Mutating a minibinder against a Bet v I/Major latex protein domain

The target was a Bet v I/Major latex protein domain-containing protein from Pentapetalae.

Target sequence: MAEETLIKWEGKASAELSTLTAQQVWPFLEDFCNLHKLLPDIDTCYQVDGILGQPGLIRYCASTTTSSSSGNEETIIKWAKEKLLMIDPIKRCLSYEVIDNNIGMKSYVAKFVVSPINDDDGKDGCKIEWSFVSDPIEGLRFEDFLSYIEASLQSMAKKMEDSSCPPIF

Starting binder sequence: QRDTSAEDLFEEARELYRELLEAGGKDSRSEKRSFARRFRRIKRAARESGNSTSSFFLFPIAKRLFSLFLSSSQ

Folding the sequences together gives this model.
């Protein structure tokens, strides 16, 4: 029986940043092992293998939730290790895959592209596109996963614009 | 007792987002308080769901909706 009969999820989300250029935004994404600075729900991120800035780099990312409802403290940690597959600072794009996790992801490859909104010099800001190909995650519908990606990208974009901080090198 | 499924929470989050976009920031004070209550309910339900995978994906959606609501409330 051929494995190509399995359903794949393919999707894309985008966000426009009107106050930052593509040159200003790209360093946030290029800084692969600092994802926790972009996504509030990710509280831990660090390098576990490979060479910074090069394909084969692996990051560990984790989200910790602590609850004290009902008088008991409960800690839930969801984590993933993600391997950088491609990075091109000139085209301002990168791709990565999940290689291990406890979230329920079986296969997940993503690509980020940062582009100027117009052809001149990006004076009108930039756009981030986040695309993915994934095996279905048990217990979720495609639209639920896509909504998570969309919400995460919008949070990331807002964080970049609200920080007004110089790009991290 | 009533249980709120993860699918119901995701649908409510998407509906609330759609309503916020349609309002375009012109909501009355009463409508804004209603949105705030619905956002807080979604966040609480996501935290209390007991299904850690569904919570992981739902919680950022709820946070984004609340953040978007705050940006649009002028």
């Amino acid at each position: 029986m051929a494995e190509e009969t399995l359903i794949k999820w393919e999707g894309k989300a985008s966000a426009e940043l009107s106050t930052l250029t593509a040159q200003q935004v790209w360093p946030f994404l290029e800084d692969f092992c600092n994802l926790h600075k972009l996504l509030p729900d990710i509280d831990t991120c660090y390098q576990v293998d490979g060479i910074l800035g090069q394909p084969g780099l692996i990051r560990y990312c984790a989200s910790t939730t602590t609850s004290s409802s009902s008088g008991n403290e409960e800690t839930i940690i969801k984590w993933a290790k993600e391997k950088l597959l491609m990075i091109d600072p000139i085209k301002r794009c990168l791709s990565y895959e999940v290689i291990d996790n406890n979230i329920g992801m079986k296969s997940y490859v993503a690509k980020f592209v940062v582009s100027p909104i117009n052809d001149d010099d990006g004076k009108d800001g930039c756009k981030i596109e986040w695309s993915f190909v994934s095996d279905p995650i048990e217990g979720l519908r495609f639209e639920d996963f896509l909504s998570y990606i969309e919400a995460s990208l919008q949070s990331m974009a807002k964080k970049m614009e609200d920080s007004s901080c110089p790009p991290i090198f | 007792q009533r249980d709120t499924s993860a699918e119901d929470l995701f649908e409510e989050a998407r509906e609330l987002y759609r309503e916020l976009l349609e309002a375009g920031g012109k909501d009355s004070r009463s409508e804004k308080r209603s949105f705030a209550r619905r956002f807080r309910r979604i966040k609480r339900a996501a935290r209390e769901s007991g299904n850690s995978t569904s919570s992981f994906f739902l919680f950022p959606i709820a946070k984004r909706l609340f953040s978007l609501f705050l940006s649009s409330s002028q």

All structures and outcomes here were computed, so each verdict reflects a prediction and not a measured affinity.

The first round made I61Q in the binder's third helix. I61 had no contacts that could be assigned, because the starting design, which served as the template, had no reliable placement on the target. The mutant underperformed in silico and was equally hard to place. Glutamine is polar where isoleucine is hydrophobic, so a loss of nonpolar surface may have been the cost.

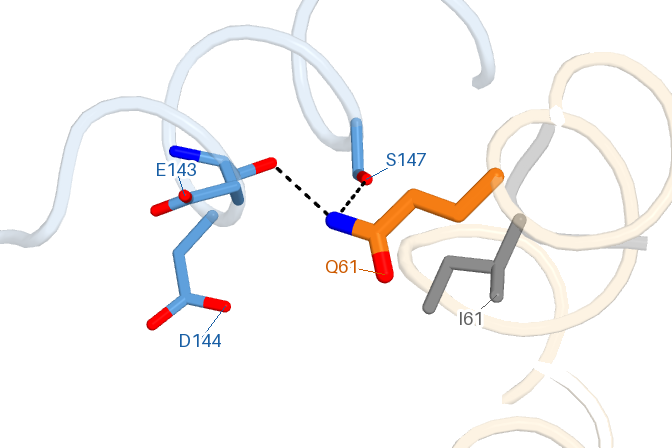
I61Q near target E143, D144 and S147, with the old binder laid onto the new pose, the old side chain gray, the new one orange and target residues blue. Here and below, any dashes link polar atoms that lie close in one sampled model; the description keeps to bonds found in a majority of the models.

Round 2 tried E11K, reversing a charge in the binder's first helix, where E11 had no known partner. The mutation was computed to be unfavorable. The binder's position stayed uncertain, so the result could not be traced to any particular repulsion.

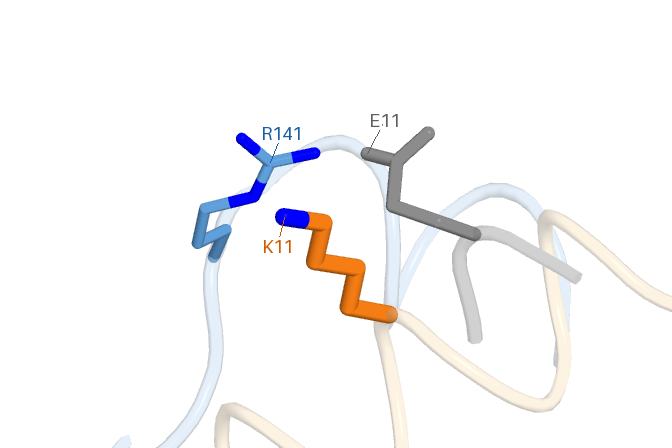
E11K with target R141.

In round 3, F10A cut an aromatic side chain on the first helix down to a methyl group. What F10 touched was unknown. The modelled interaction got weaker, and no dependable pose emerged. Removing a large ring could have cost packing within the binder or against the target.

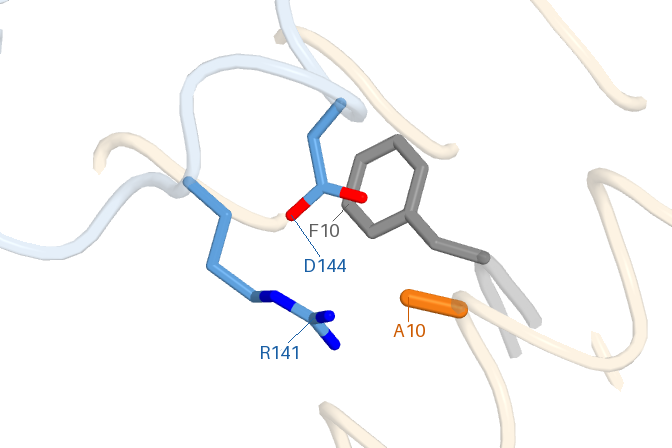
F10A with target R141 and D144.

Round 4 returned to the same phenylalanine with F10M. This mutant also underperformed the template in silico, again without a trustworthy pose. Methionine keeps much of the hydrophobic bulk, so the two results together suggested that the ring's flat, rigid shape mattered.

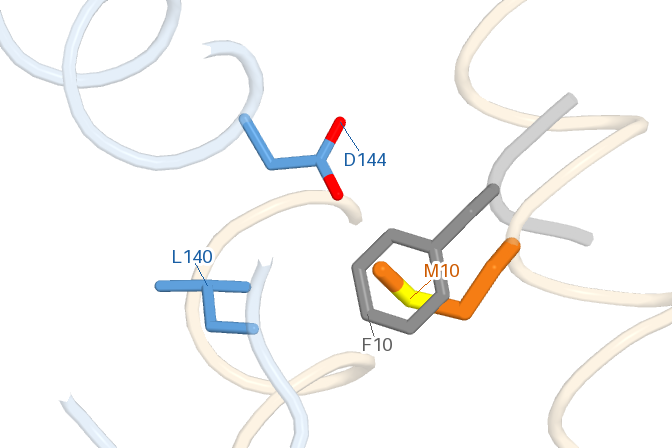
F10M near target L140 and D144, with the old binder laid onto the new pose.

Round 5 made K63F, exchanging a third-helix lysine with no established contacts for an aromatic residue. The modelled interaction was essentially unchanged, and the docking remained unresolved. An extra ring was evidently not enough at this position, and the template kept its lysine.

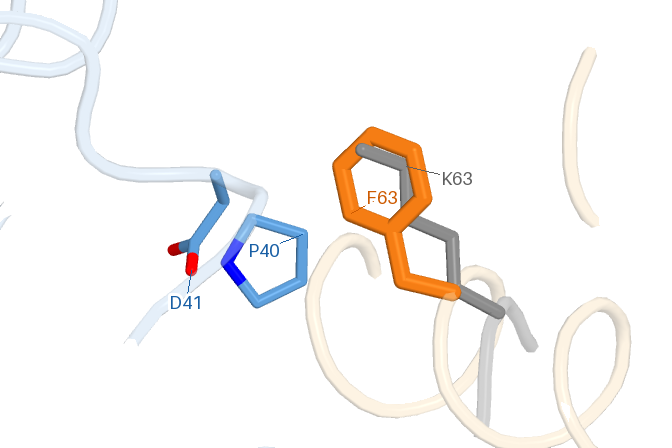
K63F with target P40 and D41.

Round 6 combined F57M+S67R, both in the third helix and both at residues whose partners were undetermined. The pair was computed to be unfavorable. With no credible pose and neither mutation tested alone, the loss of the ring could not be separated from the arrival of a long, charged side chain.

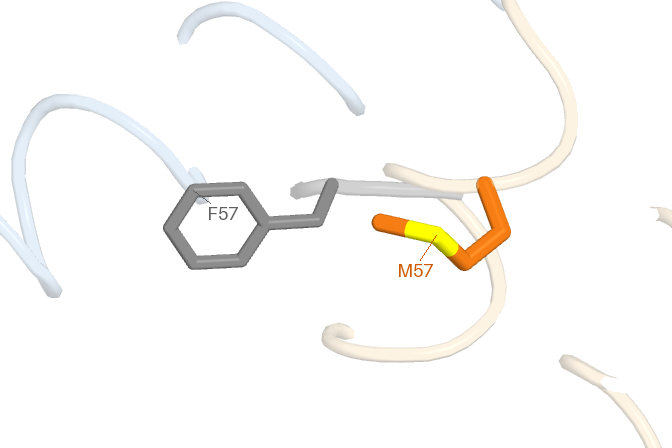
F57M, with the old binder laid onto the new pose and no target residue close enough to draw.

E11V+F57V, in round 7, placed valines in the first and third helices, again at positions without defined contacts. The modelled interaction weakened, and the binder still could not be placed with confidence. Valine branches close to the backbone and is a relatively poor helix former, which may have contributed at either site.

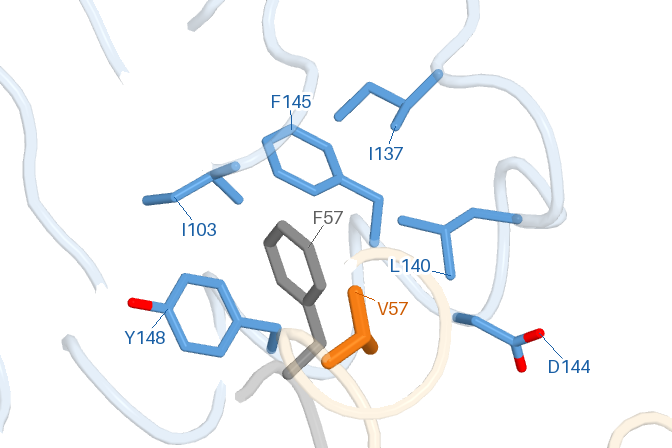
F57V with target I103, I137, L140, D144, F145 and Y148.

Round 8 paired F10N+I61L, a polar replacement in the first helix with a conservative one in the third. Neither old residue had an assigned partner. In silico, the double mutant underperformed and gave no reliable pose. That fitted the earlier losses at F10, although the leucine's share was unknown.

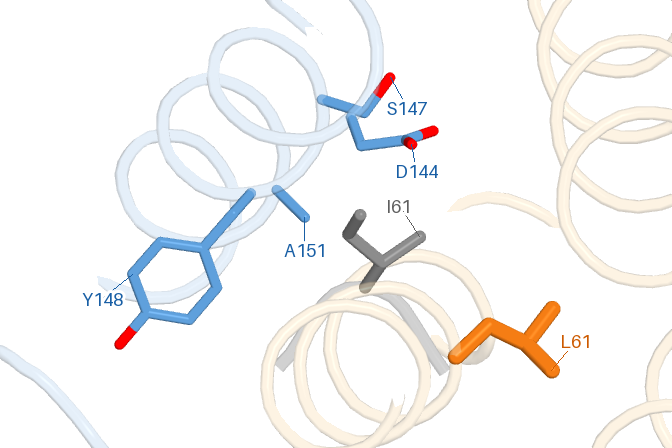
I61L with target D144, S147, Y148 and A151.

Round 9 tested R14Y on the first helix, where the arginine's contacts were likewise undefined. The change was computed to be unfavorable. It removed a positive charge, but the pose remained too uncertain to explain the result, and the starting design was still the template.

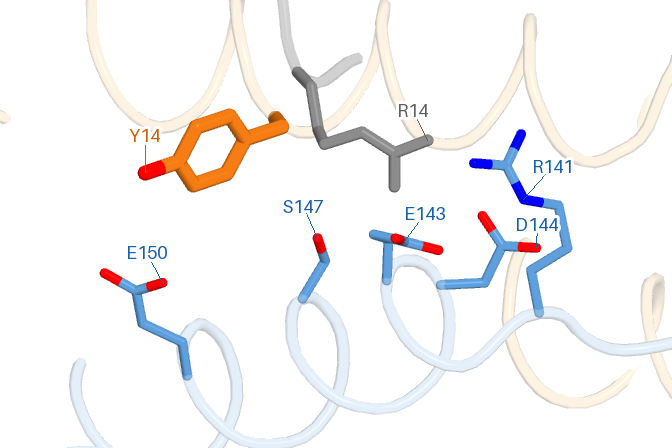
R14Y with target R141, E143, D144, S147 and E150.

Round 10 revisited the binder's I61, still without known contacts, with I61F. The mutant outperformed the template in silico and replaced it. For the first time the model placed the binder confidently, with F61 resting against target S147, Y148 and A151. These residues lie along one face of a helix, where the small serine and alanine leave room beside the tyrosine. A broad ring probably filled that space better than isoleucine or glutamine could. Leucine had been tried only alongside F10N, so it offered no clean comparison.

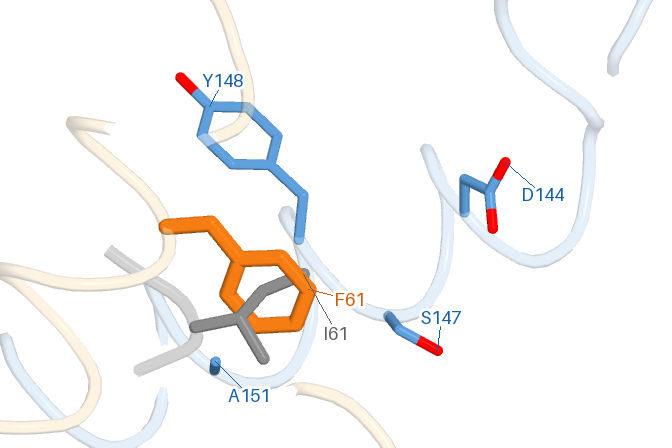
I61F with target D144, S147, Y148 and A151.

Round 11 made K26V in a binder loop, at a lysine that had no persistent contact with the target. The modelled interaction got much weaker, and the pose became unreliable again. Interface contacts did not explain this. Valine may have disturbed the loop's conformation and with it the arrangement of the helices.

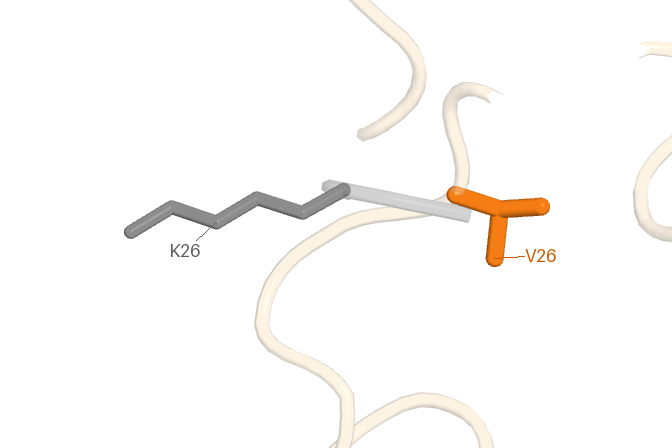
K26V, with the variant laid onto the earlier design's pose and no target residue close enough to draw.

In round 12 the mutation was K63P, at a third-helix lysine that now lay against target D41. It was computed to be strongly unfavorable, and the model could no longer settle on a pose. Proline lacks a backbone NH for helical hydrogen bonding and probably distorted the helix carrying F61. Phenylalanine had been neutral here, though in the poorly placed starting design, which pointed to the backbone more than to the lost charge.

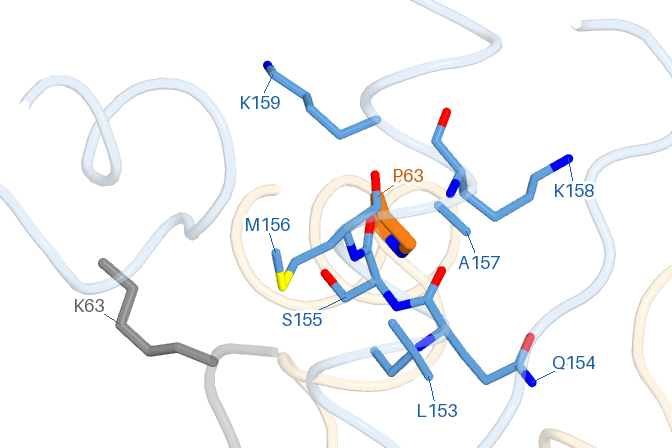
K63P near target residues L153 to K159, with the variant laid onto the earlier design's pose.

Round 13 made P60M in the same helix, where the proline touched target D41 and Y148. The modelled interaction became much stronger, and the mutant became the template. M60 touched the same residues, and the contact changes appeared elsewhere. Binder N51 reached target I76, binder T53 hydrogen bonded to the backbone of target I103, and binder F56 met target T65, while binder F57 lost target M105. Removing the proline likely let the helix take a more regular shape and seat its beginning against the target. Methionine's own packing may also have helped, but no other replacement was tried.

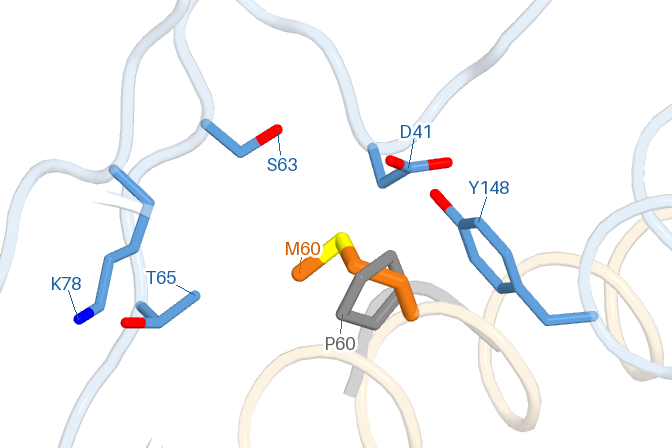
P60M with target D41, S63, T65, K78 and Y148.

Round 14 tried R47L in the binder's second helix. R47 lay against target T66, formed a salt bridge with target E73 and shared a backbone-to-backbone hydrogen bond with target S68. The mutation was computed to be about neutral and was not kept. L47 gave up those contacts and leaned on target T65, which binder F56 stopped touching. Either the new packing offset the losses or the arginine's interactions were worth little, as is common for salt bridges exposed to water.

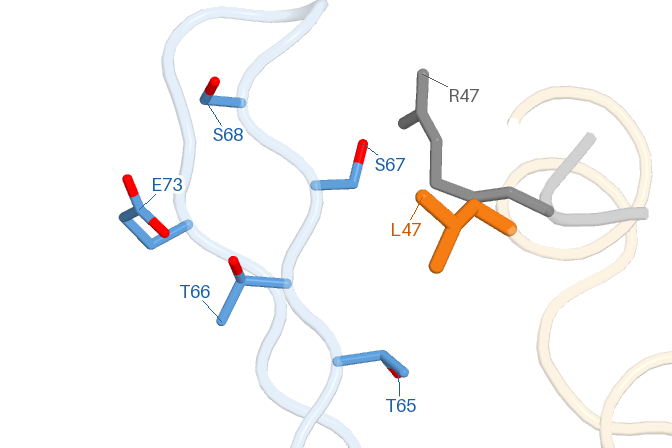
R47L with target T65, T66, S67, S68 and E73.

Round 15 combined F56W+L68I, toward opposite ends of the third helix. F56 touched target S63, T65, K78 and I103, and L68 touched target Q154 and K158. The double mutant outperformed the template in silico, and both mutations were carried forward. W56 kept only target K78 and I103, while I68 lay against target A151, Q154 and S155. Binder S67 gained a hydrogen bond to target S155, and binder Y17 lost touch with target A151. The larger indole may have covered the isoleucine and the lysine's hydrocarbon stem well, or I68 may have fitted the target helix more closely. Neither mutation could be credited alone.

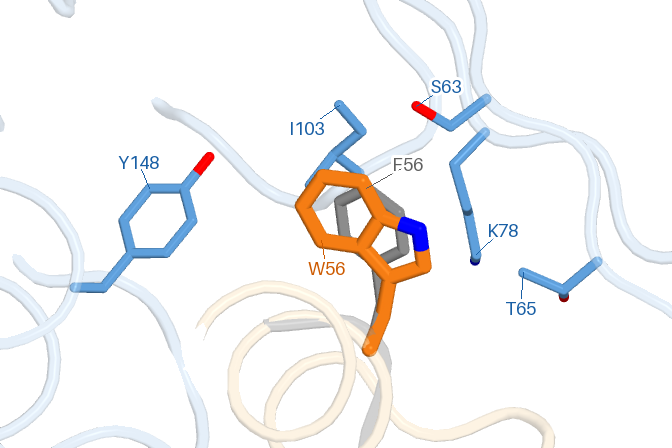
F56W with target S63, T65, K78, I103 and Y148.

Round 16 made N51A in the loop before the third helix, where the asparagine only grazed target I76 and K78. The mutant underperformed in silico. A51 brushed the same residues and target S67, and there were even gains elsewhere: binder R14 with target E143, binder Y17 with target A151, and binder W56 with target S63. The contacts therefore did not account for the decline. Asparagine often stabilizes turns and helix starts, a role that alanine may have failed to fill.

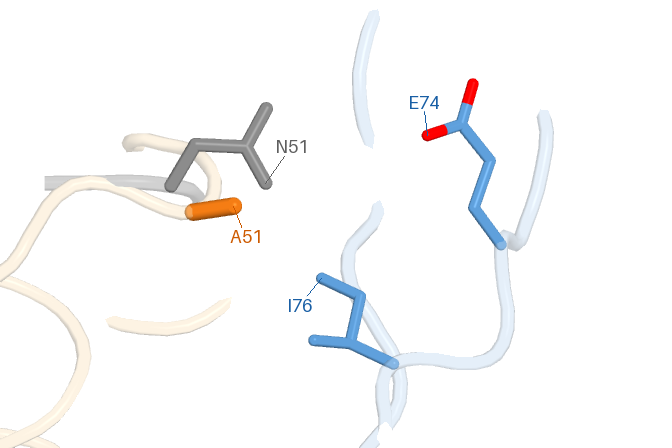
N51A with target E74 and I76.

Round 17 tested F10N+R64Y. In the first helix, F10 packed against target L140 and D144. In the third, R64 contacted target L39, D41, Y148 and S152, with a salt bridge to D41 and hydrogen bonds to Y148 and S152. The pair was computed to be highly unfavorable. N10 retained only target D144. Y64 spread over target L39, P40, Y148, A151, S152 and S155 but made none of the arginine's polar bonds.

Elsewhere, binder K63 formed a salt bridge with target D41 and binder S54 met target G139. Binder Y17 lost target Q154, binder L65 lost target A151, and binder S71 lost its hydrogen bond to target D162. Wider packing apparently could not make up for the missing polar bonds, but every earlier variant that replaced F10 had also declined, so the damage could not be assigned to R64Y alone.

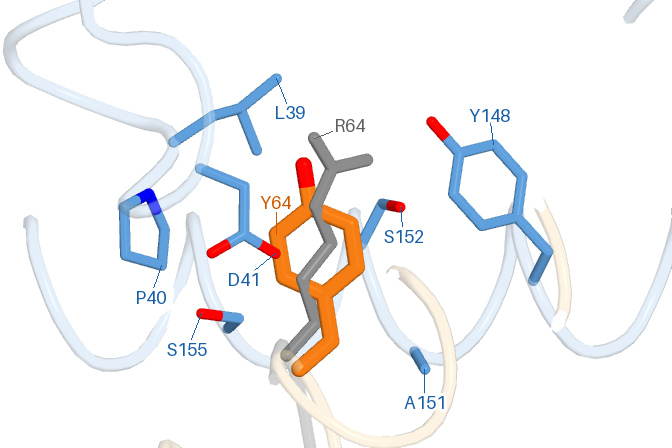
R64Y with target L39, P40, D41, Y148, A151, S152 and S155.

Round 18 made Y17L in the first helix, where the tyrosine touched target Q154. The modelled interaction got stronger, and the mutation was kept. L17 settled against target E150 and A151, binder L21 took up the contact with target Q154, and binder R14 gained packing against target E143. Binder M60 lost target Y148, and binder L65 lost target A151. The smaller, helix-friendly leucine probably let the first helix lie more snugly along the target helix.

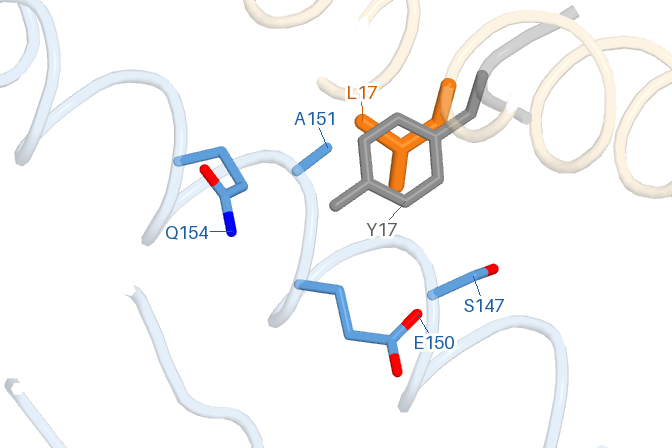
Y17L with target S147, E150, A151 and Q154.

The best design overall carried Y17L+F56W+P60M+I61F+L68I. It far outperformed the starting design in silico and had a confidently predicted interface.

Final binder sequence: QRDTSAEDLFEEARELLRELLEAGGKDSRSEKRSFARRFRRIKRAARESGNSTSSWFLFMFAKRLFSIFLSSSQ

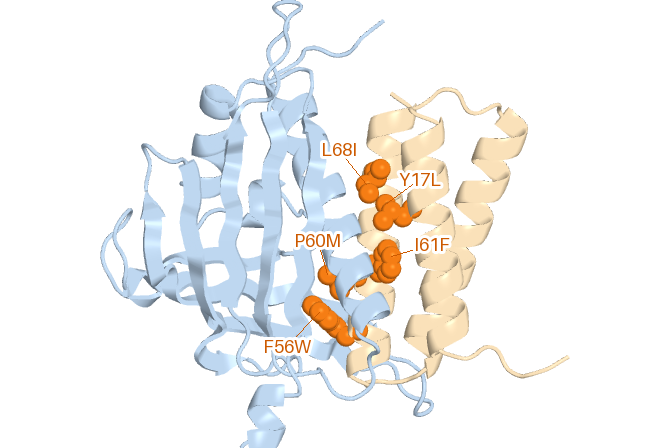
The final complex, with the target pale blue, the binder pale orange and side chains that differ from the start shown as orange spheres.

The predictions favored a binder that laid its first and third helices along the target helix running from E143 to D162. Hydrophobic side chains of the right shape carried the center. An aromatic ring at binder position 61 covered target S147, Y148 and A151, with leucine at 17 and isoleucine at 68 also meeting A151 and leucine at 21 meeting Q154. Binder F57 sat among target I103, I137, L140, F145 and Y148, and binder W56 lay against target K78 and I103. Phenylalanine was preferred to the alternatives tried at binder position 10, beside target D144.

Around that center, the favored design matched charges and hydrogen-bond partners. Binder R64 paired with target D41 and bonded to target Y148 and S152. Binder E11 paired with target R141, and binder R14 with target D144 despite the nearby positive charge of R141, which in hindsight fitted the losses from E11K and R14Y. Small hydroxyl side chains at binder positions 53, 67 and 71 bonded to the target's I103 backbone, S155 and D162, respectively, although their individual value was not isolated.

The predictions argued against proline at binder positions 60 and 63, against glutamine at 61, and against giving up the ring at 10 or the charges at 11 and 14. Replacing F57 or R64 also looked costly, though only in double mutants. They also favored keeping the binder's loop residues K26 and N51, whose replacement weakened the modelled interaction even though they had little or no contact with the target.